Biochemist: The target is an IraD/Gp25-like domain-containing protein, with this sequence: MNSGMNRTTGKSLTGIDHLRQSILDILSTRIGSRVMRRDYGSRVAELIDAPVNNAFAVALYAAVAEALDKWEPRFKLKKIDFKMVEAGKVSLSFEGIYLPSGKPITMEGLLIK

The starting design is a 65-residue minibinder: MSEYLRKILERWREEAKEFKGSEEEALELIFELFLEALSRADREEREELTEVYEIVALEIIEEYQ

Predicted complex (target, then binder):
């Protein structure tokens, strides 16, 4: 848990747009890469750098679910899908609930590299 | 692994074994169970629950090959 996940200093993003940016940031940040928050991030970038195998989706979904549960309390994840865009880059899609509104939402085309 | 997590592992193995459907549907079932368990887990249980999910999901993949 850290204060950086809950707000940005700017006011340019709406609630769901801010959520999308937060999720992109969490999933794109390698665990240990931030000096002041070494546990922040996910294992996703490491997974997509490695060769894809039969267990890739399992590892990917586990990494995403764990990271969002830990760092993004505004979103209750329900479903994930992915497409490989190219080596080292995936496109993620999510279904879930935006908890501040209680409404189901979808997010598509989240590019992680 | 704690006794609680061993019971979860065995329960999810049984659910996967009793499931009648495609590999994709079985993997979706286990992922839903994982998400529900994760939402109720404390901080120390999260990493172990993630490991339990991966174990059962990989067993499903091997079963269907």
């Amino acid at each position: 848990m850290n204060s950086g996940m809950n707000r940005t200093t700017g006011k340019s993003l709406t609630g769901i747009d801010h959520l999308r940016q937060s999720i992109l940031d969490i999933l794109s940040t390698r665990i240990g890469s931030r000096v002041m928050r070494r546990d922040y991030g996910s294992r996703v970038a490491e997974l997509i750098d490695a060769p894809v195998n039969n267990a890739f989706a399992v590892a990917l979904y586990a990494a995403v679910a764990e990271a969002l549960d830990k760092w993004e309390p505004r979103f209750k994840l329900k479903k994930i899908d992915f497409k490989m865009v190219e080596a080292g880059k995936v496109s993620l899609s999510f279904e879930g609930i935006y908890l501040p509104s209680g409404k189901p939402i979808t997010m598509e085309g989240l590019l992680i590299k | 692994m704690s006794e609680y997590l061993r019971k979860i592992l065995e329960r999810w193995r049984e659910e996967a074994k009793e499931f009648k459907g495609s590999e994709e549907e079985a993997l979706e079932l286990i992922f839903e169970l994982f998400l529900e368990a994760l939402s109720r887990a404390d901080r120390e249980e999260r990493e172990e629950l993630t490991e339990v999910y991966e174990i059962v999901a990989l067993e499903i993949i091997e079963e269907y090959q």

How does it sit?

Structural biologist: Its second and third helices lie against a target helix and the neighboring strand. Binder F31, F34, L35 and L38 cover the target's Y61, A65, L77, K78 and I80. Binder Y53, E54, A57 and L58 cover the target's A55, V58 and A62, and binder R46 forms a salt bridge with target D69. All structures and outcomes here are computed predictions, untested by experiment. Each mutant is compared with the parent sequence, meaning the best design so far.

Biochemist: What does F to D at binder position 31 do?

Structural biologist: Predicted affinity decreases sharply. F31 rests against the target's Y61, A65 and I80, and with aspartate the binder has no reliable placement. Burying a charge in that hydrophobic patch is probably costly.

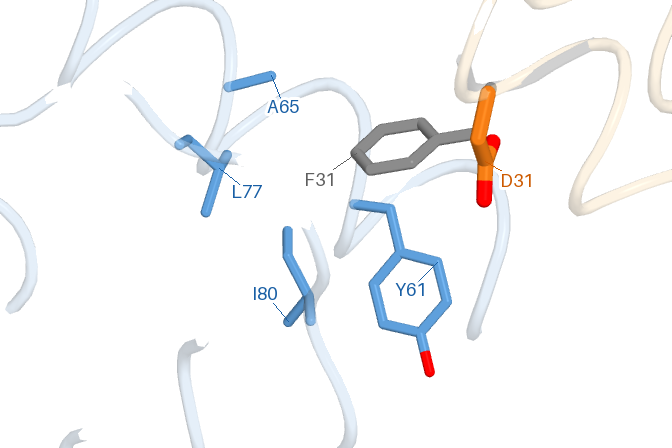
F to D at 31, overlaid on the parent's pose near target Y61, A65 and I80, with the old side chain gray, the new one orange and target residues blue. Dashes in these pictures mark polar contacts in a single prediction; the description keeps to bonds found in a majority of the models.

Biochemist: And F to W at position 34?

Structural biologist: It comes out far behind in the prediction. Tryptophan keeps the contact with target A65 and adds A62, but binder L38 loses A65. The larger ring may crowd its neighbor away.

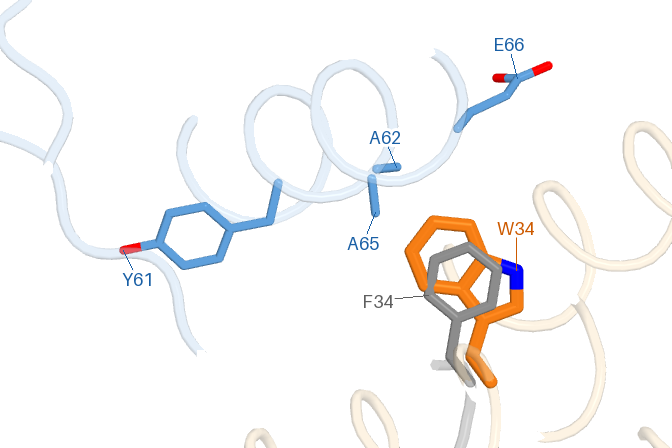
F to W at 34, beside target A62 and A65.

Biochemist: What about L to M at 38 with Y to F at 53?

Structural biologist: Predicted affinity is much lower. M38 keeps target D69 but loses A65, and F53, lacking the hydroxyl, shifts from target V58 to Y61 while keeping A62. Binder E28 also nears target D81, a like charge. Either mutation could be responsible.

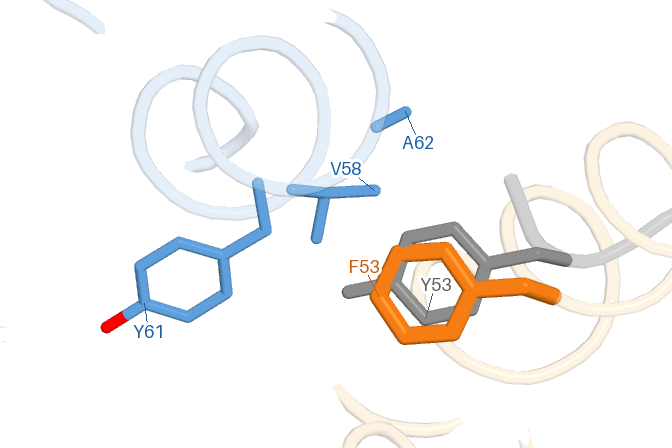
Y to F at 53, with target V58, Y61 and A62.

Biochemist: F to M at 34, T to N at 50 and Y to L at 53?

Structural biologist: This mutant falls far behind in the prediction, with no dependable binding position. The original residues cover target A65, E66, V58 and A62. Removing both rings may leave that stretch of helix poorly covered.

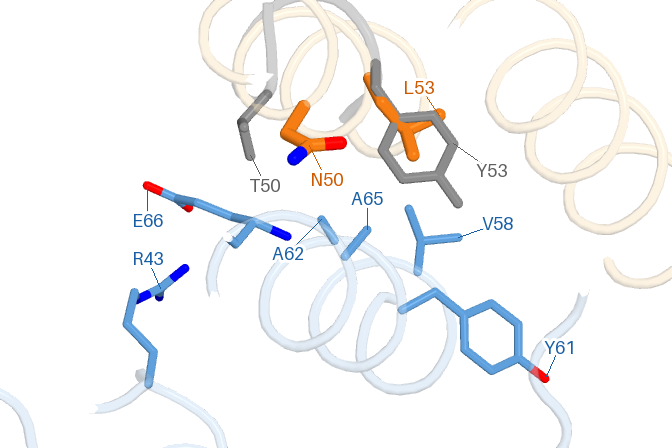
T to N at 50 and Y to L at 53, near target V58, A62 and E66.

Biochemist: F to Y at 34 with A to G at 57?

Structural biologist: Predicted affinity increases, and this becomes the parent sequence. Y34 still lies on target A65, while G57 only grazes V58, which alanine pressed against. Binder E47 also eases away from target E66, perhaps relieving repulsion. Neither mutation can take the credit alone.

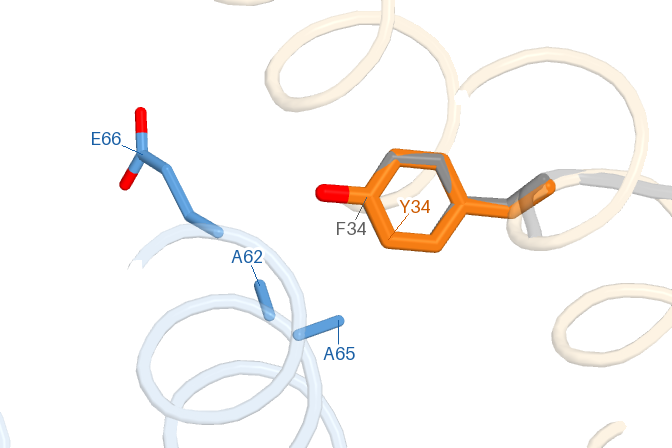
F to Y at 34, near target A62, A65 and E66.

Biochemist: F to M at 31, L to P at 35 and T to I at 50?

Structural biologist: Predicted affinity drops steeply, and the pose becomes uncertain. In the parent, F31 and L35 cover the target's Y61, L77 and K78, while T50 only brushes the surface. Proline may disrupt the second helix, though its effect isn't isolated.

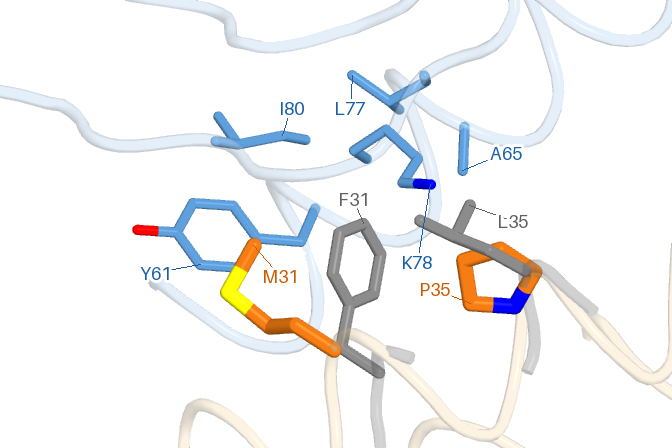
F to M at 31 and L to P at 35, overlaid on the parent's pose near target Y61, L77 and K78.

Biochemist: How about E to D at 47?

Structural biologist: Predicted affinity is essentially unchanged, so the parent stays. E47 hardly reaches target E66. D47 gains a salt bridge with target K70 but sits close to E66, so attraction and repulsion may cancel.

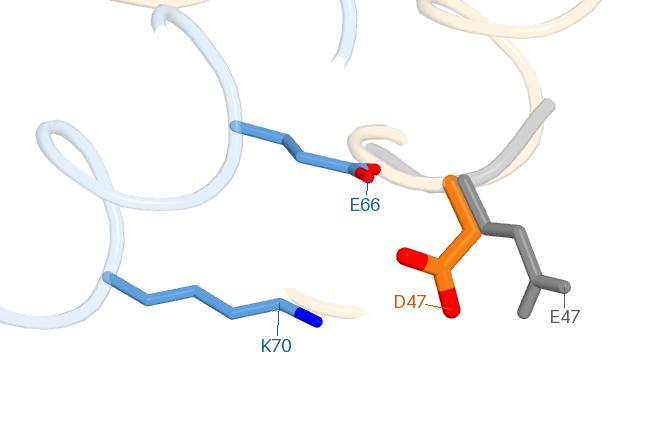
E to D at 47, with target E66 and K70.

Biochemist: F to Y at 31, L to I at 35 and I to L at 61?

Structural biologist: That comes out well behind in the prediction. Y31 adds a hydrogen bond to the backbone of target Y61 and reaches L77, but I35 loses target K78. Binder L61 moves from target N54 and A55 to V58. Even conservative swaps change side-chain shape, which may outweigh the new bond.

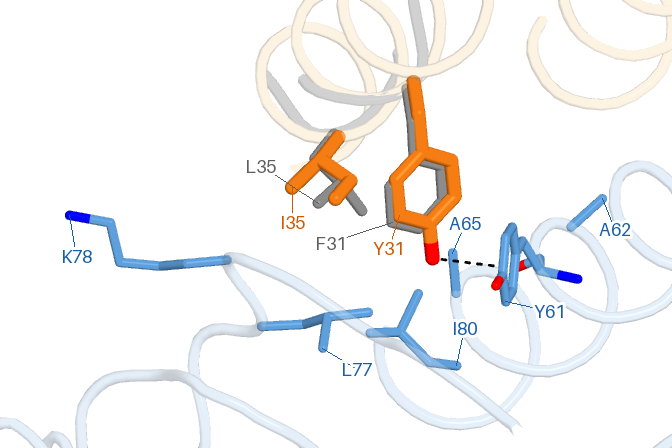
F to Y at 31 and L to I at 35, near target Y61, L77 and K78.

Biochemist: E to Y at 28, L to H at 35 and E to K at 47?

Structural biologist: Predicted affinity is far lower. Y28 settles against target K79, but H35 gives up leucine's close fit on L77 and K78, and K47 finds no lasting partner. Binder Y34, L38 and E54 lose contacts too, although T50 gains a hydrogen bond to target E66. Polar histidine may suit this spot poorly.

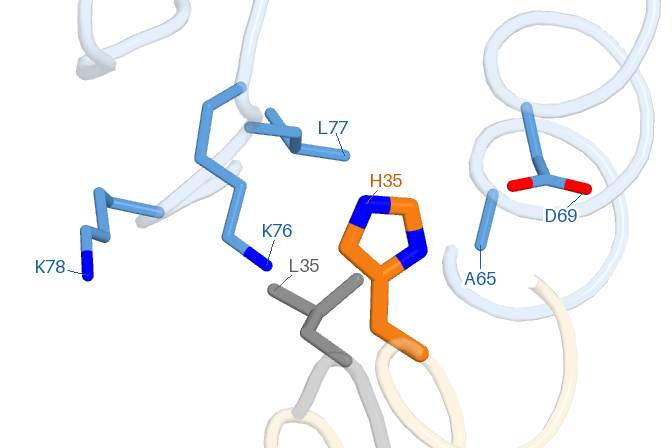
L to H at 35, near target A65, L77 and K78.

Biochemist: L to F at 27 with L to Y at 58?

Structural biologist: Predicted affinity decreases, so neither is kept. F27 lies against target A57, V58 and Y61, where leucine only skimmed V58, and Y58 adds target V58 to A55. The added contacts don't explain the loss.

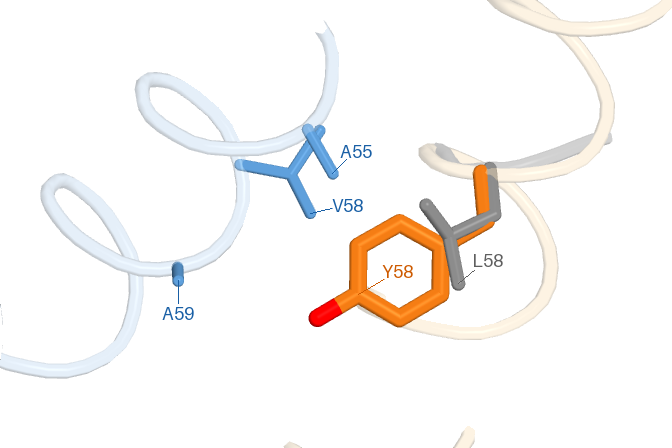
L to Y at 58, beside target A55 and V58.

Biochemist: L to M at 27, F to Y at 31 and G to D at 57?

Structural biologist: The prediction puts it far behind, without a trustworthy pose. Binder L27 and G57 both border target V58, and F31 covers Y61. Aspartate would bring a charge to that nonpolar surface, which is one possible cause.

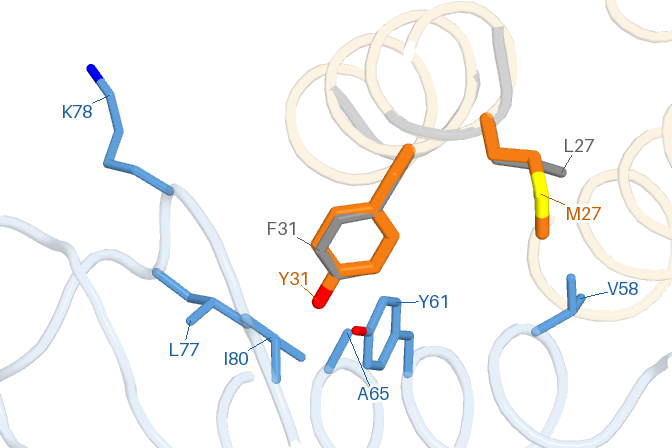
F to Y at 31 and L to M at 27, overlaid on the parent's pose near target V58 and Y61.

Biochemist: What does E to D at 54 do?

Structural biologist: Predicted affinity decreases greatly. E54 lies against target A62, whereas D54 scarcely reaches it or V58. The charge is the same, so glutamate's extra length probably matters.

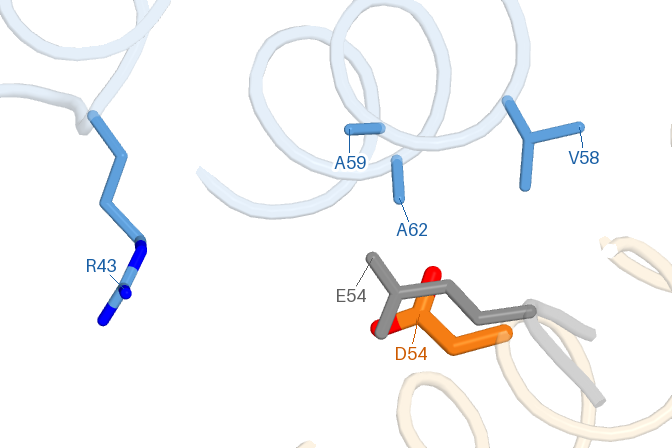
E to D at 54, near target V58 and A62.

Biochemist: Y to H at 53, E to F at 54 and Q to P at 65?

Structural biologist: This lands far behind in the prediction. H53 loosens tyrosine's hold on target V58 and A62, and F54 leaves A62 for A55, V58 and A59. Binder position 65 stays off the target. Poorer coverage of A62 is a plausible cause.

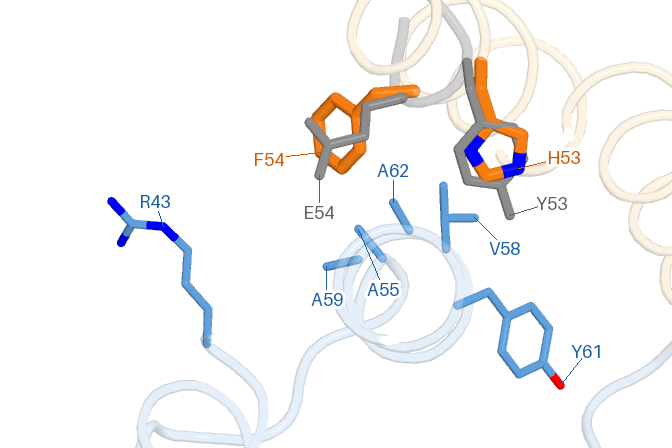
E to F at 54 and Y to H at 53, near target A55, V58 and A62.

Biochemist: L to V at 27, F to H at 31 and I to L at 61?

Structural biologist: Predicted affinity is much lower. V27 meets target V58 and Y61, and H31 hydrogen-bonds to that tyrosine's backbone but loses A65. Binder L61 trades target N54 for V58, and binder L58 loses A55. A polar ring in the hydrophobic patch may contribute.

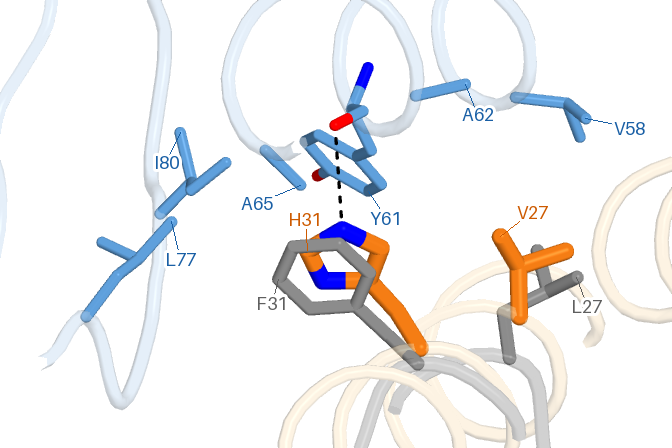
F to H at 31 and L to V at 27, near target V58, Y61 and I80.

Biochemist: E to D at 24 with R to K at 46?

Structural biologist: It comes out level in the prediction and isn't kept. Position 24 makes no stable contact either way, and lysine preserves the salt bridge to target D69, suggesting that either positive residue serves.

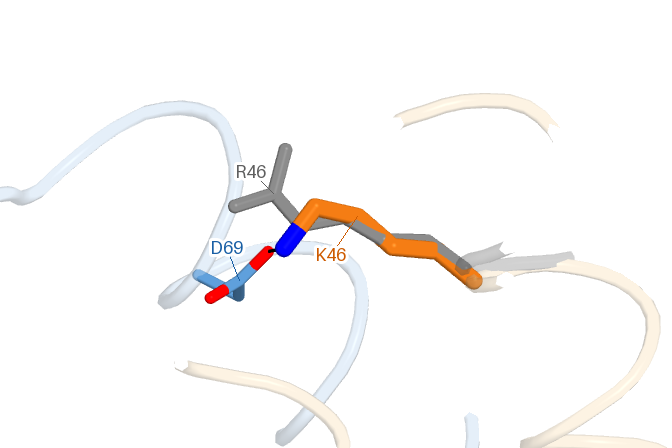
R to K at 46, with target D69.

Biochemist: And F to V at 31?

Structural biologist: Predicted affinity is higher, making this the parent sequence. Valine keeps target Y61 but gives up A65 and I80, while binder L27 now rests on target V58 and Y61. A smaller side chain that is still hydrophobic may let the helix settle closer.

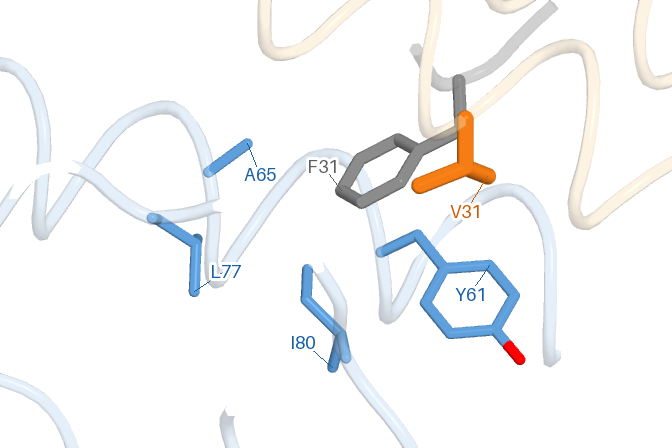
F to V at 31, near target Y61, A65 and I80.

Biochemist: D to P at 42, R to K at 46 and E to A at 63?

Structural biologist: The mutant comes out ahead in the prediction, and all three carry forward. K46 keeps the bridge to target D69, and binder E28 gains one to target K79. Positions 42, in a loop, and 63 stay clear of the target. Stiffening the loop or shedding negative charge might help indirectly, but the contacts don't settle it.

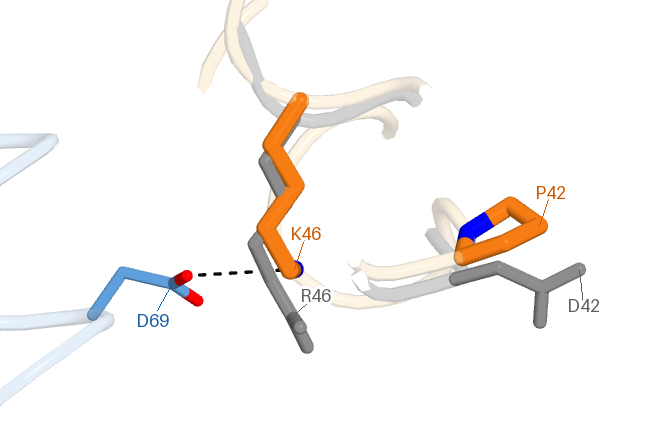
R to K at 46 and D to P at 42, with target D69.

Biochemist: K to R at 17 with S to G at 39?

Structural biologist: Predicted affinity holds about steady, so the parent stays. Position 17, on the first helix, is off the interface, and glycine, like serine, only skims target D69 and K76.

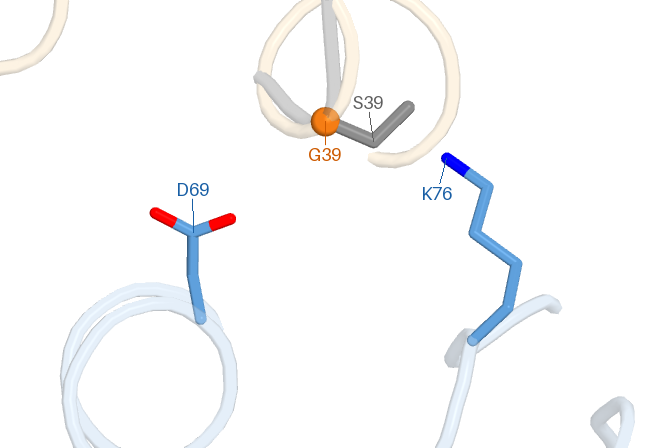
S to G at 39, near target D69 and K76.

Biochemist: Y to N at 34?

Structural biologist: Predicted affinity falls sharply, and the binder has no convincing placement. Small, polar asparagine probably cannot replace the ring covering target A65.

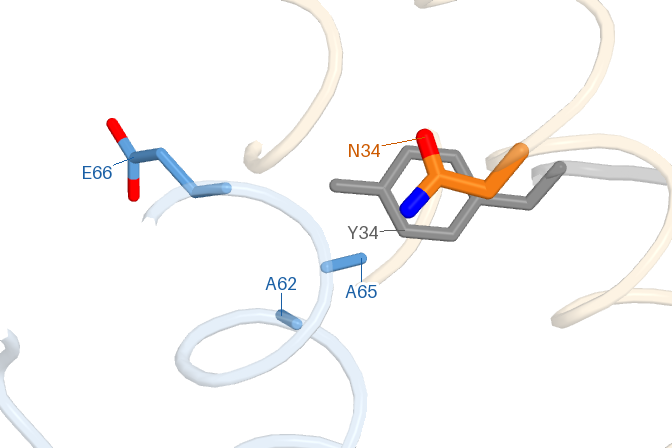
Y to N at 34, near target A62, A65 and E66.

Biochemist: Which design is best overall?

Structural biologist: The one carrying V31, Y34, P42, K46, G57 and A63. It comes out far ahead of the start in the prediction, with a confidently modelled interface: MSEYLRKILERWREEAKEFKGSEEEALELIVELYLEALSRAPREEKEELTEVYEIVGLEIIEAYQ

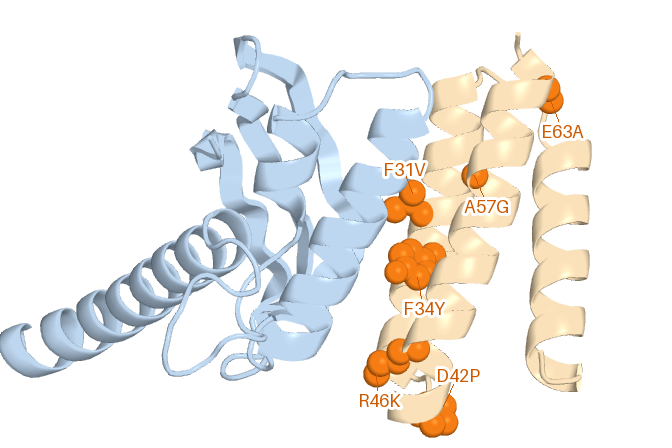
The final complex, with the target pale blue, the binder pale orange and side chains that differ from the start as orange spheres.

Biochemist: So what does this target want from a binder?

Structural biologist: The predictions favor close-fitting, largely nonpolar cover for its helix and strand. That means binder L27 and a small hydrophobic residue at 31 against target Y61, a single six-membered ring at 34 over A65, and a glutamate at 54 long enough to reach A62. They also favor keeping binder L35 on target L77 and K78, L38 on A65 and Y53 on V58 and A62, though these change only alongside other mutations.

At the edges, the favored design pairs a positive residue at 46 with target D69, and binder E28 and E36 with target K79 and K76. The predictions argue against charge at 31, tryptophan or asparagine at 34, shortening 54, and assuming that more contacts mean a better design.